# Side-chain replacements in a minibinder for a PDK1-type PH domain

The target is a PDK1-type PH domain-containing protein from *Chloropicon primus*.

Target sequence: MAHSAGSEYLKGVLEDGEAVVRFGEVTKRKAGIATGAFTCQKRLLVLTSKPRLLYFCVDSKVFKGELDEVVTCYKKTETKFVVKTTKKERIFETGEDTGDQSADAWCTQIRFDFAGTEHYGSRY

Starting binder sequence: QELELLQEIVRILFELQKELSEEEYIKFYREFKEEIKKNGGSYDAKKSLKILKKLKKKVLKKLKKKKKKKQ

A model of the two together, with the target as the first chain:
């Protein structure tokens, strides 16, 4: 995948009139695990203007899914943010980046994008 | 090159988030989303960036005028 396919993985997933507003590599961690297990999966996380949160395998660019029915998003630590949906909670870990890829930057833009949507702020 | 366009979009939105008040940013972002939807068509990072830059210029110009009036 070294030539013209830099965003080819997006074309089959994005809808007409939908723009990418954020993207970046994050590590997905299992919620509620207290054992310190390293069952972590790298993901390419993409936020769109619709809004949608889409995630892909980093290396293969295979589309893995969408986080439906986002209820809330909050910063857990300087390098971790949580996206809560009606079905489950996901913890994402960023690198030690204080710029536009920080946990705070991710959480802030997600909140702005999803504020006012059907499920945001609800209890399910 | 498309990656660079997407990175620039992310950077501009992050910059505006820091420069504008929460109310101003929400209004700006809503306008951006509406302009993207209105222009329609398939995904196009170049078009998205063009729209974003136009709106950025407009809002920053308005903000500078407001600051001068209050001083």
């Amino acid at each position: 995948m070294a030539h013209s396919a830099g965003s080819e993985y997006l074309k089959g997933v994005l809808e007409d009139g939908e723009a990418v507003v954020r993207f970046g590599e994050v590590t997905k961690r299992k919620a509620g695990i207290a054992t310190g297990a390293f069952t972590c999966q790298k993901r390419l996380l993409v936020l769109t203007s619709k809004p949608r949160l889409l995630y892909f395998c980093v290396d293969s660019k295979v589309f893995k899914g969408e986080l439906d029915e986002v209820v809330t998003c909050y910063k857990k630590t300087e390098t971790k943010f949580v996206v809560k949906t009606t079905k489950k909670e996901r913890i994402f870990e960023t690198g030690e980046d204080t710029g536009d890829q920080s946990a705070d930057a991710w959480c802030t833009q997600i909140r702005f994008d999803f504020a006012g949507t059907e499920h945001y702020g609800s209890r399910y | 090159q498309e990656l660079e366009l997407l990175q620039e979009i992310v950077r501009i939105l992050f910059e505006l988030q820091k420069e504008l008040s929460e109310e101003e940013y929400i209004k700006f972002y809503r306008e951006f989303k509406e302009e993207i939807k209105k222009n329609g068509g398939s995904y196009d990072a170049k078009k998205s960036l063009k729209i974003l830059k136009k709106l950025k210029k407009k809002v920053l110009k308005k903000l500078k005028k407001k600051k001068k009036k209050k001083q």

All structures and binding outcomes described here were predicted by computation, and none was measured in an experiment.

## Candidate 1: F14→L

The predicted effect of F14→L was strongly negative. In the binder's first helix, F14 had rested against target G99, D100 and A105. With leucine, no reliable binding arrangement emerged, suggesting that this patch needs the broad aromatic ring.

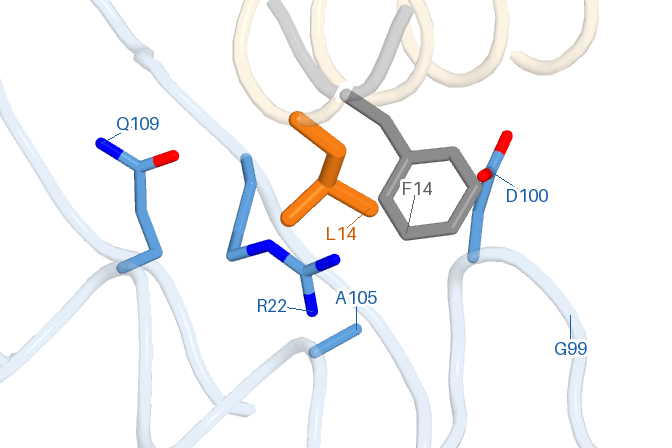
F14→L near target R22, G99, D100, A105 and Q109, with the old side chain gray, the new one orange and target residues blue. Only one of the repeated predictions is pictured each time, with dashes for its possible hydrogen bonds; some don't hold up in repeat predictions, and the text doesn't count them.

## Candidate 2: E2→S/R11→H

E2→S/R11→H, both in helix 1, was far inferior by the score. Serine kept the glutamate's hydrogen bond to target S7 but lost its packing there, while histidine, like arginine, only grazed target D100. These modest differences do not explain so large a decline.

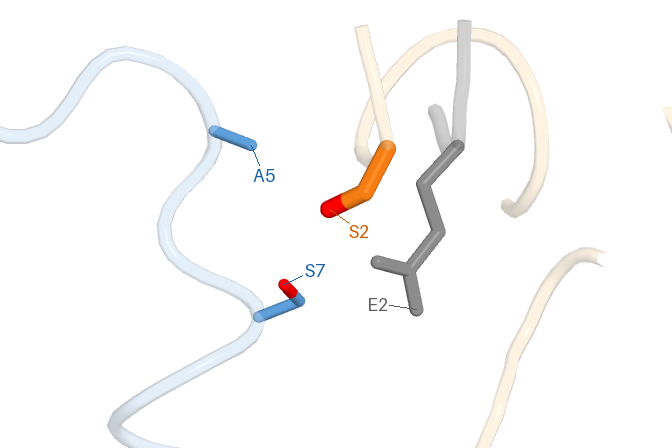
E2→S beside target A5 and S7.

## Candidate 3: Q17→R

Q17→R was predicted to destabilize the complex severely. The helix 1 glutamine had hydrogen-bonded to target Q109 and lain against F112. The longer, charged arginine may have been hard to accommodate in this design, but no dependable model showed why.

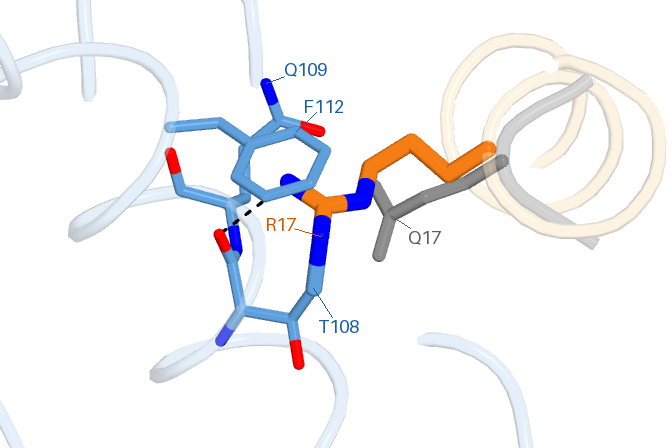
Q17→R with target T108, Q109 and F112.

## Candidate 4: Q17→F/Y25→F/K37→A

Q17→F/Y25→F/K37→A had a large negative predicted effect and left the binder's placement uncertain. Q17 and helix 2's Y25 had both hydrogen-bonded to target Q109, which phenylalanine side chains cannot do. That loss seems a likelier cause than removing K37, which merely brushed target G17.

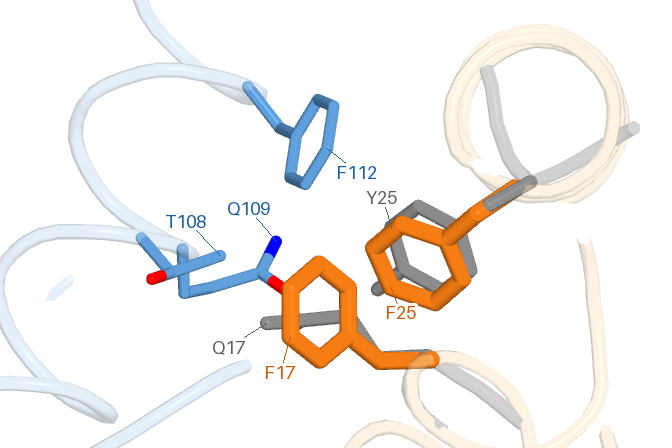
Q17→F/Y25→F laid onto the earlier design's pose, near target T108, Q109 and F112.

## Candidate 5: L6→M/V10→T/S42→E

L6→M/V10→T/S42→E was superior by the score and became the working design. In helix 1, methionine retained leucine's contacts with target V20 and F23 and also reached L10. Threonine stayed against target R22, exchanging valine's packing on F23 and D100 for a hydrogen bond to the F23 backbone. Loop residue E42 only skirted target K11 and D16.

Elsewhere, binder G41 gained a backbone hydrogen bond to target D16, while binder K33 lost its salt bridge to D113. Threonine's hydroxyl, pairing with a target strand, plausibly helped, though it was not tested separately.

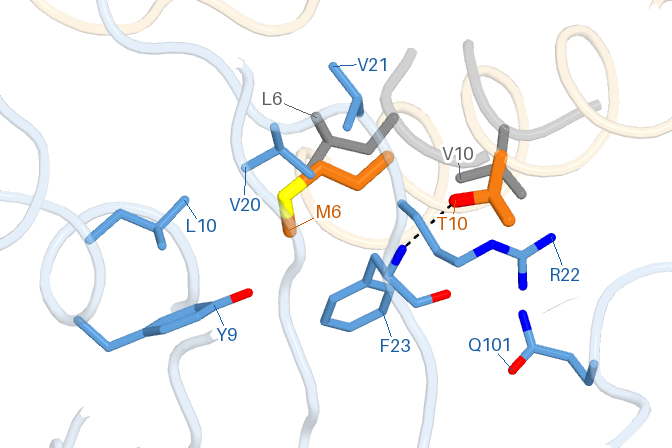
V10→T and L6→M among target Y9, L10, V20, V21, R22 and F23.

## Candidate 6: T10→G

With T10→G, predicted stability fell sharply and no convincing complex formed. Glycine removed the side chain that had met target R22 and the F23 backbone. Its flexibility may also have weakened helix 1.

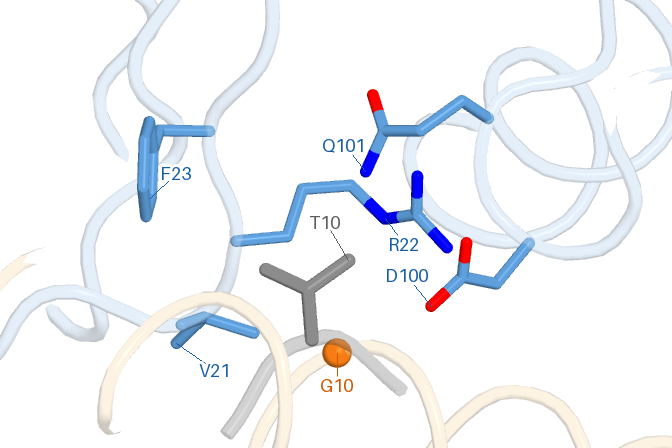
T10→G opposite target V21, R22, F23, D100 and Q101.

## Candidate 7: M6→W/F14→M/E42→L

M6→W/F14→M/E42→L proved far inferior by the score, with no trustworthy pose. Tryptophan may have crowded target L10, V20 and F23, where methionine had fitted, and position 14 again lost its ring. E42 had been peripheral, but the individual effects could not be separated.

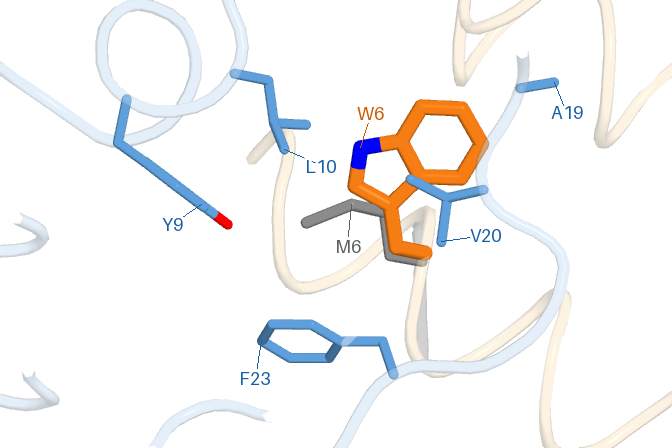
M6→W laid onto the earlier design's pose, near target Y9, L10, V20 and F23.

## Candidate 8: M6→L

The predicted effect of M6→L was neutral, and methionine was retained. Leucine covered the same target residues, L10, V20 and F23, although binder G41 lost its hydrogen bond to D16. Either medium-sized hydrophobe seemed adequate, so candidate 5 probably owed its gain to its other replacements.

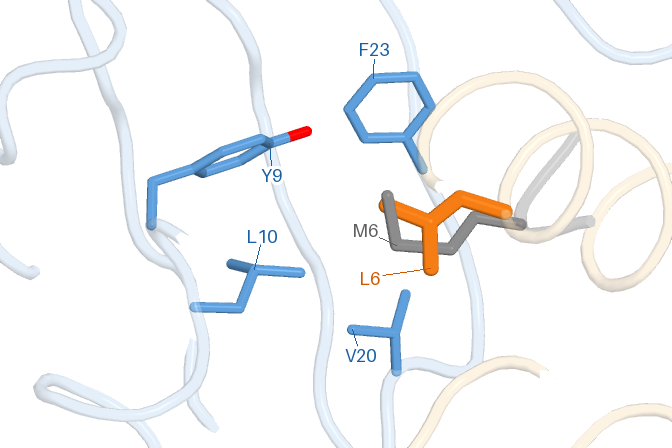
M6→L against target Y9, L10, V20 and F23.

## Candidate 9: Y29→R/S48→I

Y29→R/S48→I was predicted to destabilize the complex greatly, and its geometry was unresolved. From helix 2, Y29 had packed against target V21, F112 and D113 and hydrogen-bonded to D113. Arginine could complement that aspartate's charge but probably replaced the ring poorly. Isoleucine also added bulk in helix 3, where serine had scarcely reached target A19.

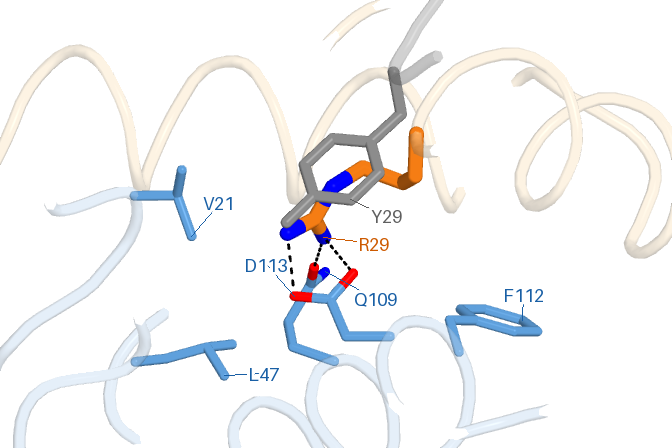
Y29→R near target V21, L47, Q109, F112 and D113.

## Candidate 10: M6→L/F14→V/Y29→E

For M6→L/F14→V/Y29→E, the predicted effect was heavily negative, and no credible pose remained. Since M6→L alone had been neutral, the loss of the aromatic residues was the likely cause. Valine offered less surface than F14, and glutamate would bring negative charge toward target D113.

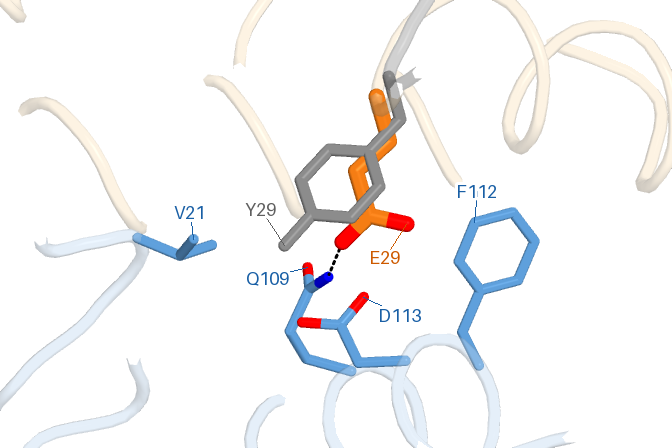
Y29→E near target V21, Q109, F112 and D113.

## Candidate 11: Q17→M/E42→K

Q17→M/E42→K was about level by the score and was not adopted. Methionine settled against target T108 and F112, which glutamine touched only lightly in the working design, and K42 stayed marginal near target D16. Binder K33 regained its salt bridge to D113, but binder Y29 lost its packing on F112. The gains and losses may have cancelled.

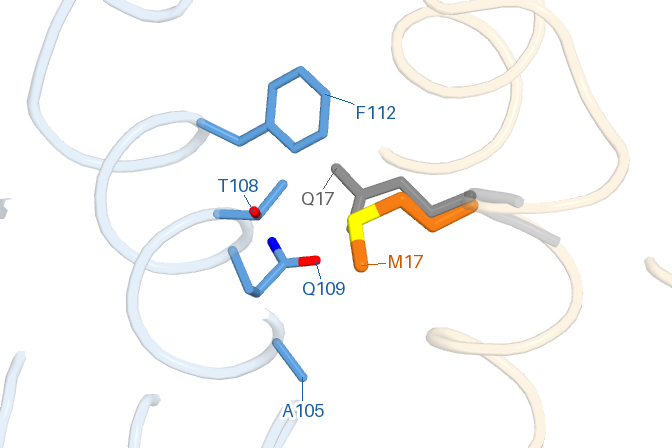
Q17→M beside target A105, T108, Q109 and F112.

## Candidate 12: K33→R/E42→D

K33→R/E42→D was inferior by the score. In helix 2, arginine traded lysine's packing on target S49 for a hydrogen bond to its backbone. D42 packed against target K11, while binder L3 lost contact with target Y9. The contacts give no clear reason for the decline, though both replacements preserved charge.

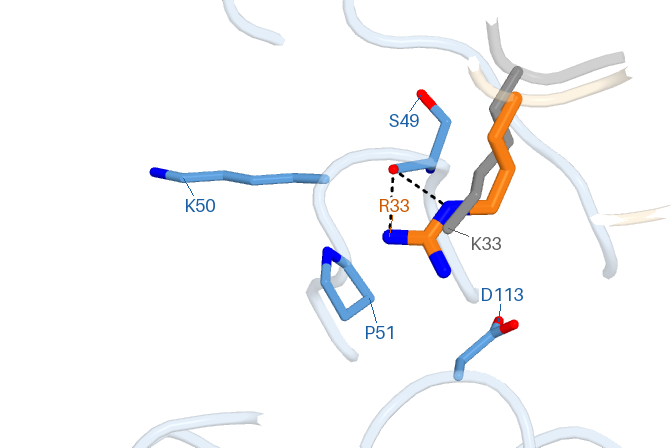
K33→R with target S49, K50, P51 and D113.

## Candidate 13: M6→A/L13→K/Y43→F

A large destabilization was predicted for M6→A/L13→K/Y43→F, which could not be placed reliably. Alanine shortened a hydrophobic contact, and lysine put a charge where helix 1's L13 had met target V21. Both seem more disruptive than removing the hydroxyl of loop residue Y43, which had covered target L10, L14, A19 and V20.

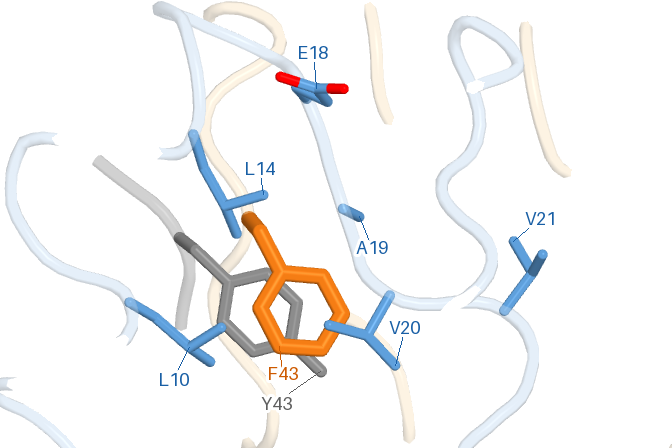
Y43→F laid onto the earlier design's pose, near target L10, L14, A19 and V20.

## Candidate 14: I26→K

The predicted effect of I26→K was positive, and this candidate became the working design. Both residues packed against target F112 from helix 2, so the contacts do not explain the gain. Lysine may suit this spot because its methylene groups can lie on the ring while its charged tip stays in water.

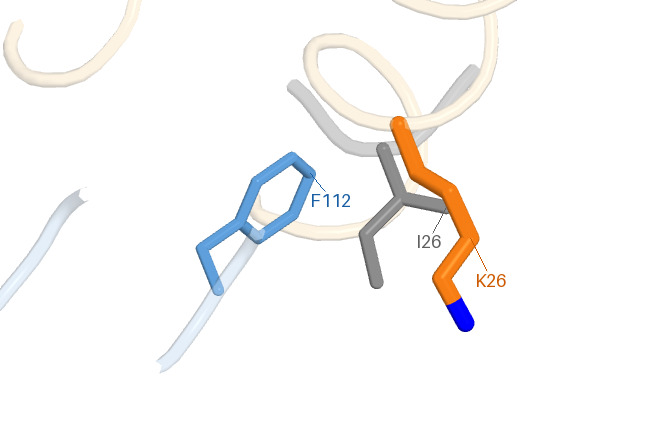
I26→K beside target F112.

## Candidate 15: L3→I/Q17→R

L3→I/Q17→R was predicted to stabilize the complex and was carried forward. In helix 1, isoleucine kept leucine's contact with target F23 but not with Y9. Arginine packed along target T108 and F112 and hydrogen-bonded to Q109, where glutamine's contacts had been faint. Binder Y29 also gained a hydrogen bond to Q109, and binder E2 one to the S7 backbone.

Q17→R alone had fared badly in candidate 3, so its effect apparently depended on I3 or on the replacements adopted since.

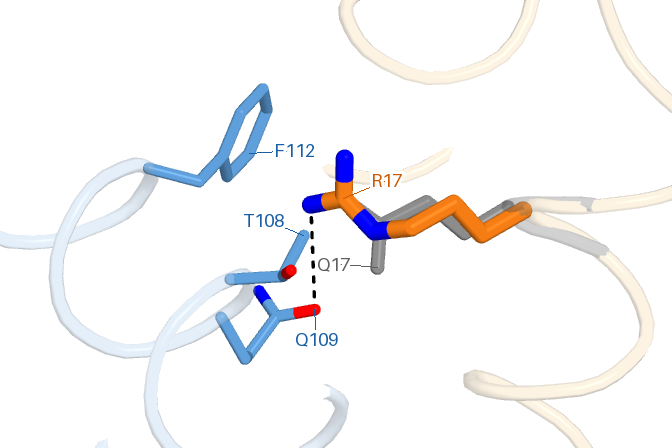
Q17→R with target T108, Q109 and F112.

## Candidate 16: I3→S/K33→R/Y43→H

By the score, I3→S/K33→R/Y43→H was greatly inferior, and no well-defined complex resulted. Serine withdrew nonpolar surface from target F23, and histidine offered a smaller, more polar ring to the patch around target L10 and L14. Either could have mattered, as could K33→R, which had also featured in candidate 12.

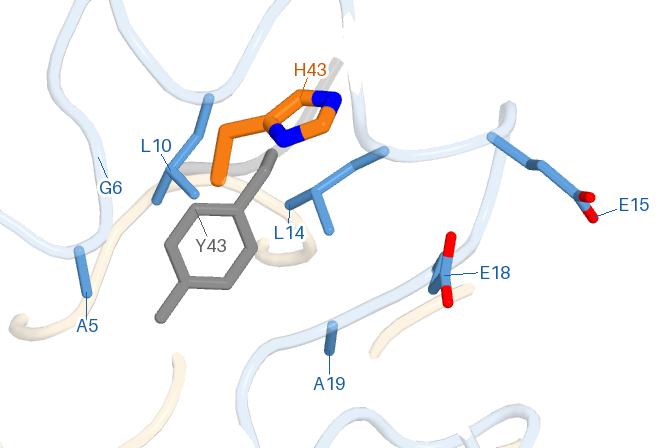
Y43→H near target L10, L14, E18 and A19.

## Candidate 17: E4→F/F32→D

E4→F/F32→D had a strongly negative predicted effect. Position 4 made no lasting target contact with either side chain, and position 32 shifted from grazing target V21 to grazing A19. Yet binder R17 lost its packing on target F112, Y25 its hydrogen bond to Q109, and E42 its packing on K11. Aspartate may have disturbed helix 2 or the binder's core, affecting the interface indirectly.

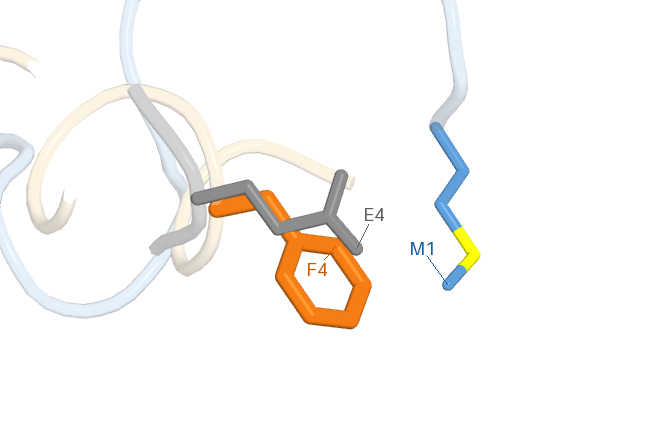
E4→F with target M1.

## Candidate 18: I36→T/Y43→W

I36→T/Y43→W left predicted stability essentially unchanged and was not kept. Threonine in helix 2 met target A19 as isoleucine had, and tryptophan covered target L10, L14, A19 and V20 like tyrosine. Binder I9 gained contact with target V21. The site apparently had room for a larger ring without rewarding it.

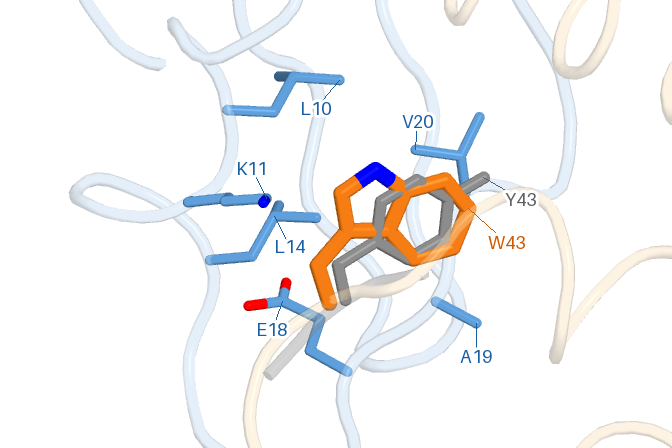
Y43→W among target L10, K11, L14, A19 and V20.

## What the target favors

Candidate 15 was the best design overall and far superior to the starting binder by the score. It carried L3→I/L6→M/V10→T/Q17→R/I26→K/S42→E and had a confidently predicted interface.

Final binder sequence: QEIELMQEITRILFELRKELSEEEYKKFYREFKEEIKKNGGEYDAKKSLKILKKLKKKVLKKLKKKKKKKQ

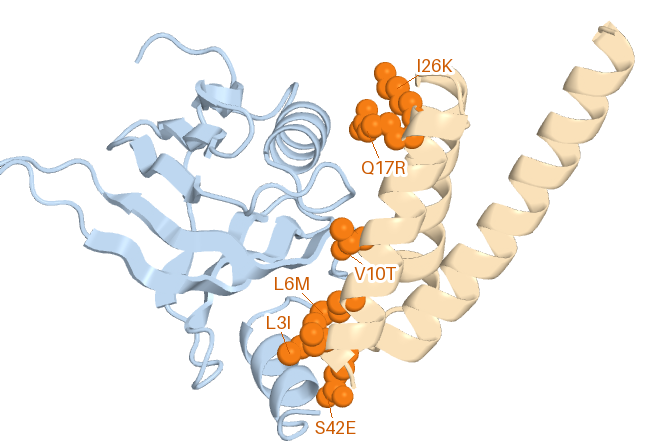
The final complex, with the target pale blue, the binder pale orange and side chains that differ from the start as orange spheres.

The predictions favor nonpolar cover for target L10, V20, V21 and F23, supplied by binder I3, methionine or leucine at 6, and L13. They favor threonine at 10, whose hydroxyl can reach the target's F23 backbone. Aromatic residues appear to anchor the binder: F14 against target G99, D100 and A105, Y25 and Y29 along the helix bearing Q109, F112 and D113, and tyrosine or tryptophan at 43 over L10, L14, A19 and V20. Around target F112, long side chains with charged tips were favored, namely lysine at 26 and, in the later background only, arginine at 17.

The predictions argue most directly against leucine at 14 and glycine at 10. Combined replacements also caution against charged residues at 13, 29 or 32, arginine at 33, very small or bulky residues at 6, and removing the polar groups that face target Q109.